Fitting an antibody to a Fic family toxin

How can one binder suit both oily side chains, which favor burial, and polar groups, which need hydrogen-bond partners once water is displaced? A patch of helices and loops on the toxin component of a Fic family toxin-antitoxin system from Actinacidiphila glaucinigra poses this problem for an antibody Fv. All structures and binding effects described here are computed predictions, not measurements.

The target sequence is: MSNEQPDHLHLEVPWLLQLAEQITGDPQANDFGPLFAAVSRHSAVAMGRDVYGSLWLKAGALLETLSRLRTLEHSNRQFALMAAIAFLQVNGHSVNFPPKEAAILVRDVAEGDKSVVDAARALRDWAAT

The starting antibody is: VH: QVQLQQSGAELVRPGTSVKISCKASGYPVTNLRRGWVKQRPGHGLEWIGDISLKNGKTNYNEKFKGKATLTADTSSSTAYMQLSSLTSEDSAVYFCATLLGLIMYWGQGTTLTVSS VL: DIQMTQSSSSFSVSLGDRTTITCKASEDILNFLAWFQQKPGNAPRLLISGASHLMTGVPSRFSGSGSGKDYTLSITSLQTEDVATYYCQQLLTTFYTFGGGTKLEIK

The predicted pose of the binder on its target:
């Protein structure tokens, strides 16, 4: 009856590893666990519905998971931001991040001062094209 | 992997319109935005705008509003740029491009010559 | 828009010498910076992504460095095939603006 095609493309672990190779200083991935956690979280389904019901909430979940859990030996906050950006890109959005505010958002999310919902609002406002 | 193939060179008269194409192949190109870049000798590179292959939404550089019209055919993964009211200022090489992460992928370029 | 400035439009350099090309952004671009090479009649060739990541197939004499607003492309032993125009591009936000280009020439 309804269209069965997924509303959003999700990131997968191999793609996250390819993105990690682009990080400044080329840090090694020392713990793959956070990659699987980020993939599982942003694509999670419960009771037949997405746990994160919007593109922006999924991007925020990626950002939070990868900024708080250490995948790489360094630069995990840059990696988290790039993963959120790449998720928006594969879903057809261009990115219009104000650089200072983007850095502050990632810091605040990583330190627990901002939630997935706060991140989603900011990302939506910056990627509204 | 990602491959962008553009339509061939165009020689056109002033005041007419032209439509150039950019077809993508390679995962995950179907939803990536397709951008367009103008390069004239001595003028560097300028981003014209981009279009979503998912929903057709556009983002135009203000300089090119009214000159360029971007469209897309999602089923063929093909983006189009129409340039209108052509003048000699529009003679350039036009590239299509797409961005994934920190890597920009480029088409081969389409040379447009506007000549009377 | 984020403006990208390459302060030199051209350099004349001897074969085998080291040269550097600089690029300044109007805002911190968080290392979302690419360097690419272009020869006449060709599409841009990506050399460096993420300010410092050397792309597969690019000779190791090329390197990128910098952070914040200030970025550098280095060529440590210039070869004849390196004669080209070099551009920086910010990739953080739309319209993914370009530097004006720096043309390398042989003395």
């Amino acid at each position: 009856m309804s269209n069965e095609q997924p509303d959003h493309l999700h990131l997968e672990v191999p793609w996250l590893l390819q993105l990690a190779e682009q990080i400044t200083g080329d840090p090694q991935a020392n713990d793959f666990g956070p990659l699987f956690a980020a993939v599982s979280r942003h694509s999670a389904v419960a009771m037949g519905r997405d746990v994160y019901g919007s593109l922006w909430l999924k991007a925020g979940a990626l950002l939070e998971t990868l900024s708080r859990l250490r995948t790489l030996e360094h630069s995990n906050r840059q990696f988290a931001l790039m993963a959120a950006i790449a998720f928006l890109q594969v879903n057809g959005h261009s990115v219009n991040f104000p650089p200072k505010e983007a850095a502050i958002l990632v810091r605040d999310v990583a330190e627990g001062d901002k939630s997935v919902v706060d991140a989603a609002r900011a990302l939506r406002d910056w990627a509204a094209t | 992997q990602v491959q962008l193939q553009q339509s061939g060179a165009e020689l056109v008269r002033p005041g007419t319109s032209v439509k150039i194409s950019c077809k993508a192949s390679g995962y995950p190109v179907t939803n990536l935005r397709r951008g367009w870049v103008k390069q004239r000798p001595g003028h560097g590179l300028e981003w014209i705008g981009d279009i979503s292959l998912k929903n057709g939404k556009t983002n135009y550089n203000e300089k090119f509003k009214g000159k360029a019209t971007l469209t897309a055919d999602t089923s063929s993964s093909t983006a189009y740029m129409q340039l209108s009211s052509l003048t000699s200022e529009d003679s350039a090489v036009y590239f299509c491009a797409t961005l994934l992460g920190l890597i920009m992928y480029w088409g081969q370029g389409t040379t447009l010559t506007v000549s009377s | 828009d984020i403006q990208m400035t390459q302060s030199s439009s051209s350099f004349s350099v001897s074969l085998g010498d080291r040269t550097t090309i600089t690029c300044k952004a109007s805002e911190d671009i968080l290392n979302f910076l690419a360097w690419f090479q272009q020869k006449p009649g060709n599409a841009p060739r990506l050399l460096i992504s993420g300010a410092s990541h050397l792309m597969t197939g690019v000779p190791s004499r090329f390197s990128g460095s910098g952070s914040g607003k200030d970025y550098t492309l280095s060529i440590t032993s210039l070869q004849t095939e390196d004669v080209a125009t070099y551009y920086c591009q910010q990739l953080l936000t739309t319209f993914y603006t370009f530097g004006g280009g720096t043309k390398l020439e042989i003395k």

Numbering runs sequentially along each chain. Antibody residues are marked heavy-chain or light-chain, and unmarked residues belong to the target. Each mutant is built on and compared with the baseline, the best design so far.

What does light-chain S49Q, in the framework, do? Computed binding goes down, so serine stays. Serine only grazes Gln22, whereas glutamine lies against it and hydrogen-bonds to its backbone. However, light-chain Leu30 loses its bond to Gln78, and such losses elsewhere may outweigh the new contact.

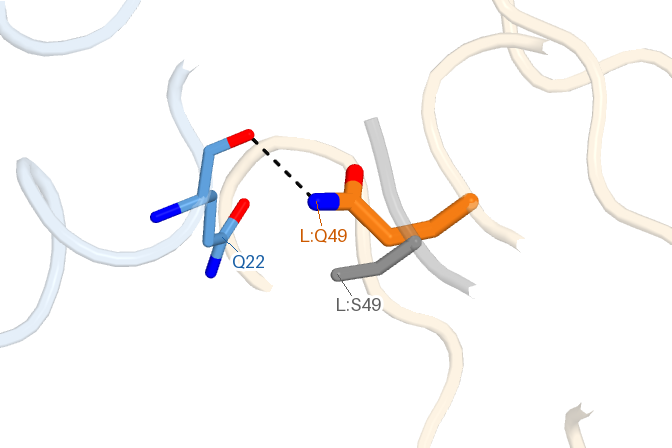
Light-chain S49Q is shown near Gln22, with the old side chain gray, the new one orange and the target blue. These views use one predicted model apiece and draw its polar contacts as dashes; only those that persist from model to model count as bonds in the text.

How does heavy-chain R33V, in CDR-H1, fare? It ranks higher and becomes the baseline. Valine keeps arginine's packing against the loop residues Gly92, His93 and Ser94 but gives up a hydrogen bond to the Gly92 backbone. Heavy-chain Ser52 now bonds there, suggesting that a compact side chain lets a neighbor satisfy the loop.

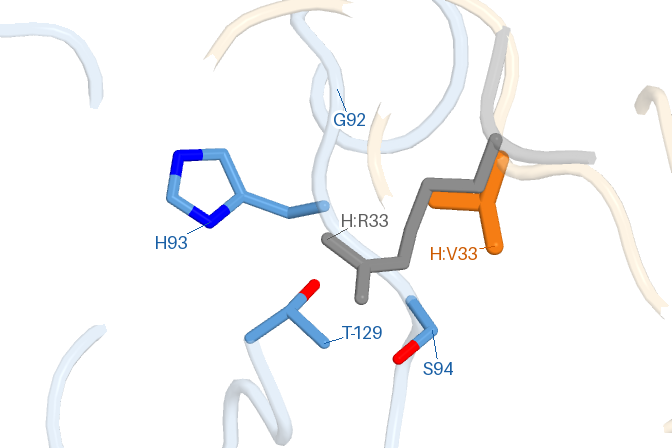
Heavy-chain R33V is shown with Gly92, His93, Ser94 and Thr129.

What happens when heavy-chain S52H and K57T are combined in CDR-H2? The predicted loss is large, and both are dropped. Histidine keeps serine's bond to Gly92 and adds bonding to Ser94, while threonine loses lysine's contact with Thr129. Heavy-chain Asn31 also loses its hold on Asn91 and Gly92. The ring may crowd this loop, but neither replacement can be blamed alone.

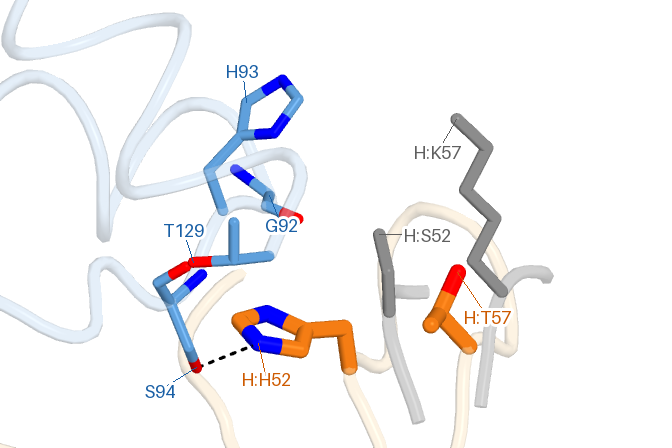
Heavy-chain S52H and K57T appear with Gly92, His93, Ser94 and Thr129.

What about an aromatic ring in CDR-H1, through heavy-chain L32F? This mutant underperforms in silico and is set aside. Leucine rests against Gln89, whereas phenylalanine meets Val90, and heavy-chain Asn31 again loses its contacts with Asn91 and Gly92. The extra bulk plausibly shifts the antibody loop.

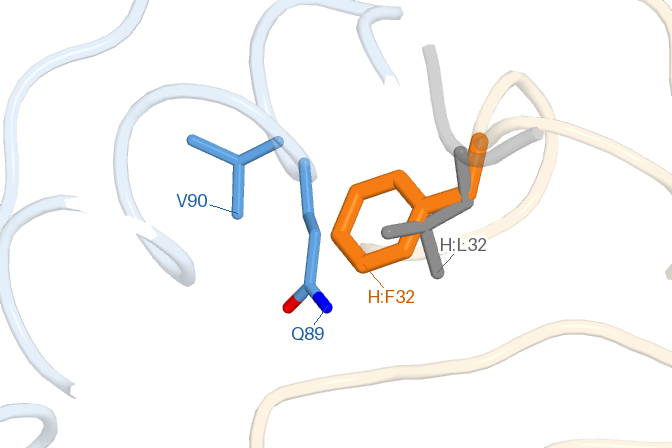
Heavy-chain L32F is drawn beside Gln89 and Val90.

How do two smaller side chains compare, heavy-chain L32S and, in CDR-L3, light-chain L92V? Computed binding goes up, and both join the baseline. Serine largely withdraws from Gln89, while valine keeps leucine's contact with Pro99 and adds Phe97. Light-chain Phe32 also reaches Phe97. Closer nonpolar packing or relief of crowding could explain the gain, but the credit cannot be divided.

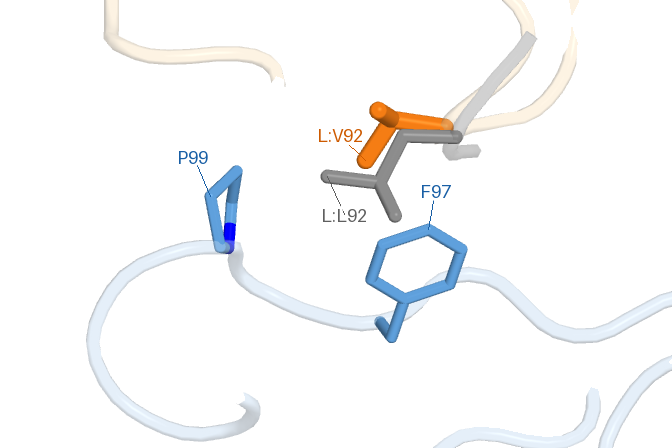
Light-chain L92V is shown with Phe97 and Pro99.

Does heavy-chain K57R, which preserves the positive charge in CDR-H2, matter? The ranking is about level, so lysine stays. Packing against Thr129 gives way to a hydrogen bond with the Ala127 backbone, apparently an even trade near the target's C-terminus.

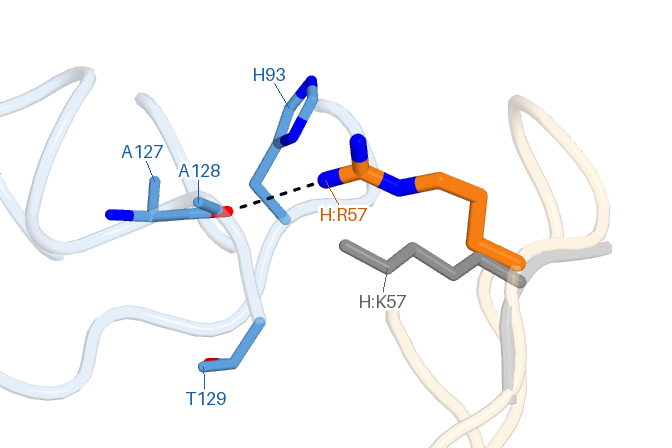
Heavy-chain K57R appears with His93, Ala127, Ala128 and Thr129.

What follows when heavy-chain L102N puts an amide into CDR-H3? Computed binding hardly moves, and the baseline stands. Like leucine, asparagine lies against Gln22 and Met82 and bonds to Gln22 through its own backbone. That bond needs no particular side chain, which may explain the tolerance.

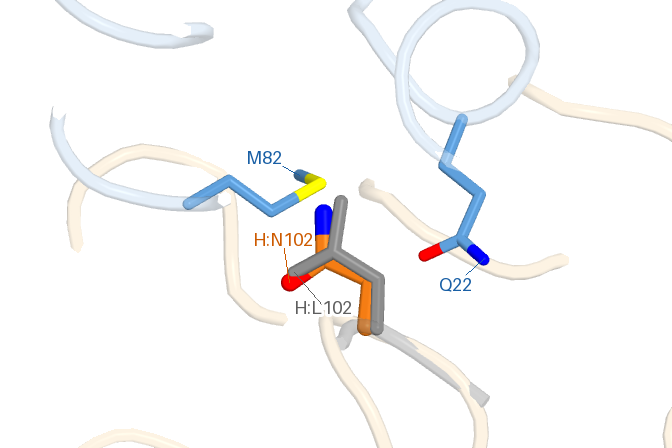
Heavy-chain L102N is drawn with Gln22 and Met82.

How does heavy-chain K54Y in CDR-H2 work alongside light-chain N31G in CDR-L1? The pair ranks about the same and is not kept. Tyrosine gives up lysine's hydrogen bond to His8 and spreads over Leu55, Asn91, Gly92 and His93, while glycine loses asparagine's bond to Thr24. The effects may cancel, or each may be small.

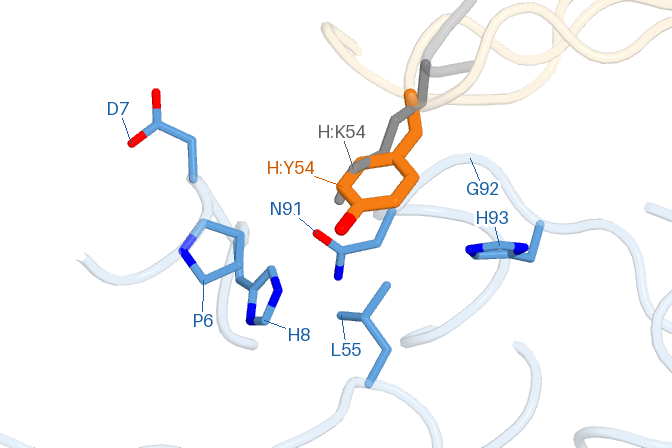
Heavy-chain K54Y is shown with residues including His8, Leu55, Asn91, Gly92 and His93.

What if light-chain V92G removes that CDR-L3 side chain altogether? The mutant ranks lower, so valine remains. Valine sits against Phe97 and Pro99, whereas glycine merely brushes the stretch from Val95 to Phe97, and light-chain bonds to Gln78 and Gly25 disappear. Since both leucine and valine make nonpolar contacts here, the position seems to need some hydrocarbon.

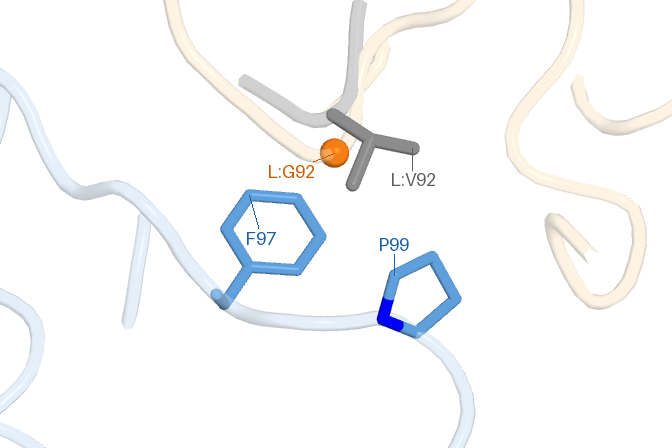
Light-chain V92G appears beside Phe97 and Pro99.

And what if heavy-chain G101L adds a side chain to CDR-H3? The predicted gain is large, and this becomes the baseline. Glycine offers only a backbone hydrogen bond to Gln89. Leucine keeps it, adds a backbone bond to Gln22 and settles against Trp15 and Val90, both on helices. Covering this oily surface probably drives the gain, even though bonds elsewhere to His8, His10 and Gln22 are lost.

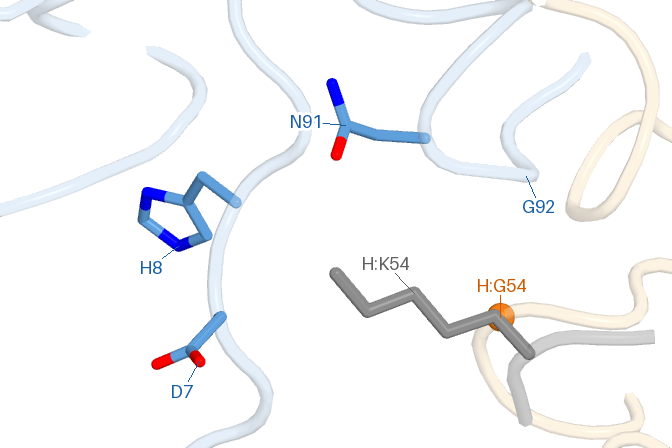
Heavy-chain K54G is drawn with Asp7, His8, Asn91 and Gly92.



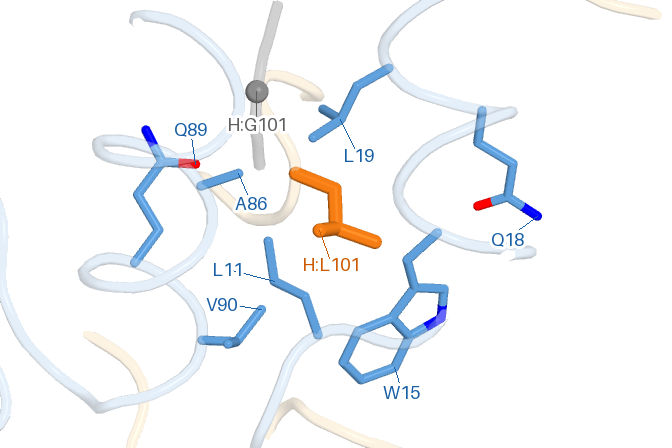
Heavy-chain G101L is shown among Leu11, Trp15, Gln18, Leu19, Ala86, Gln89 and Val90.

How do heavy-chain K54G and light-chain T93L fare together, on the baseline that immediately precedes heavy-chain G101L? Computed binding goes down, and neither is carried forward. In CDR-H2, glycine forfeits lysine's bond to His8 and its packing against Asn91. In CDR-L3, leucine touches Asn96 as threonine does. The missing lysine contacts may be responsible, but an oily group beside a polar amide could also contribute.

With heavy-chain Leu101 in place, what does the larger ring of light-chain Y96W do in CDR-L3? There is no clear predicted gain or loss, so tyrosine stays. Tyrosine only skims Ser94 and Val95, and tryptophan finds no lasting contact, suggesting that this position contributes little to the baseline.

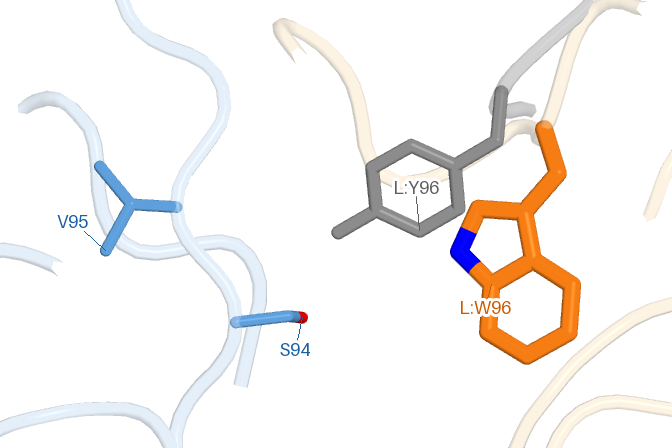
Light-chain Y96W appears with Ser94 and Val95.

How does a positive charge in CDR-H1, from heavy-chain N31R, affect the design? It performs about equally in silico and is not adopted. Asparagine grazes Gly92, and arginine only grazes Gly92 and Asp7, apparently forming no firm pair with the acid.

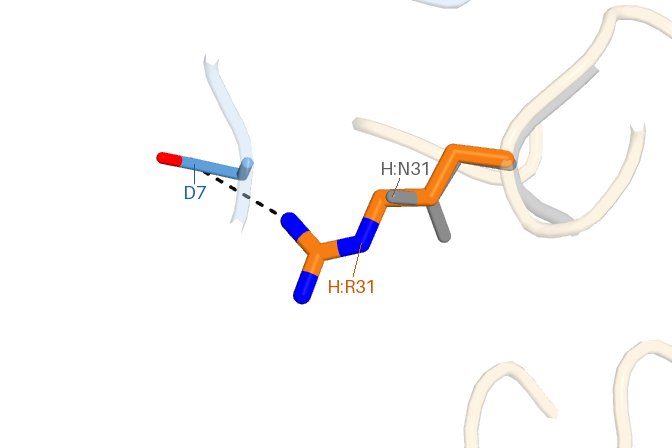
Heavy-chain N31R is drawn near Asp7.

What comes of heavy-chain P28M, which exchanges a rigid ring for a flexible chain in CDR-H1? Computed binding is essentially unchanged, and proline stays. Both residues lie against Trp15 and Val90, so either nonpolar shape seems adequate.

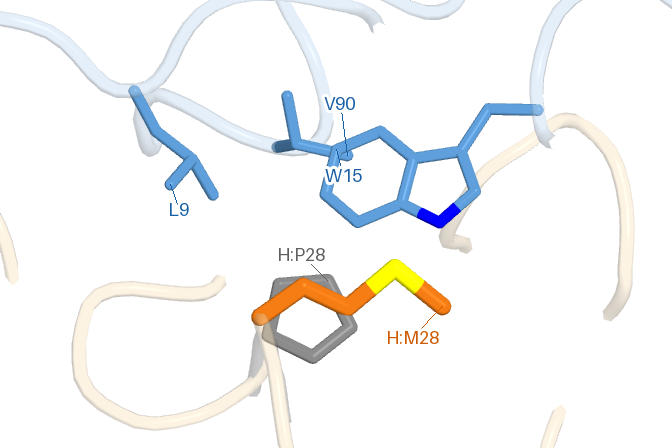
Heavy-chain P28M is shown with Leu9, Trp15 and Val90.

The best design overall carries heavy-chain L32S, R33V and G101L with light-chain L92V. It ranks far higher than the start, and its interface is predicted with confidence.

Its sequence is: VH: QVQLQQSGAELVRPGTSVKISCKASGYPVTNSVRGWVKQRPGHGLEWIGDISLKNGKTNYNEKFKGKATLTADTSSSTAYMQLSSLTSEDSAVYFCATLLLLIMYWGQGTTLTVSS VL: DIQMTQSSSSFSVSLGDRTTITCKASEDILNFLAWFQQKPGNAPRLLISGASHLMTGVPSRFSGSGSGKDYTLSITSLQTEDVATYYCQQLVTTFYTFGGGTKLEIK

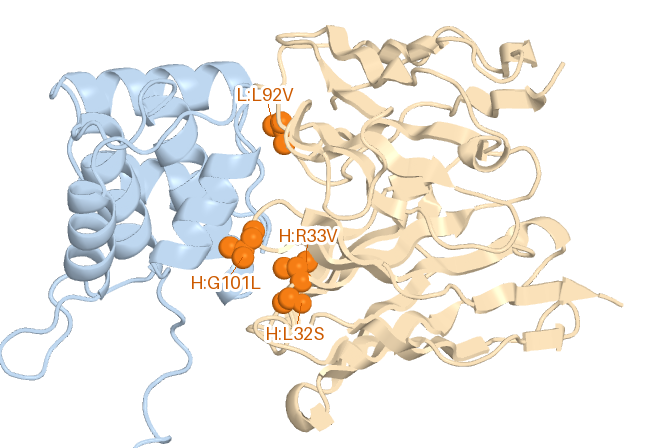
The final complex shows the target in pale blue and the antibody in pale orange, with side chains that differ from the start as orange spheres.

So what does this target want from a binder? The predictions favor nonpolar cover for two patches. Trp15 and Val90 take leucine at heavy-chain 101, the clearest single gain, supported by proline or methionine at heavy-chain 28. Phe97 and Pro99 take an aliphatic residue such as valine at light-chain 92, with light-chain Phe32 extending the cover to Leu81 and Met82. The CDR-H3 backbone supplies hydrogen bonds to Gln22 and Gln89.

Around the loop from Gly92 to Ser94, the predictions favor compact residues: serine at heavy-chain 32 and 52 and valine at heavy-chain 33. They disfavor phenylalanine at heavy-chain 32, glutamine at light-chain 49 and glycine at light-chain 92, as well as heavy-chain S52H paired with K57T and heavy-chain K54G paired with light-chain T93L. An added hydrogen bond is no assurance of better computed binding when contacts elsewhere are lost.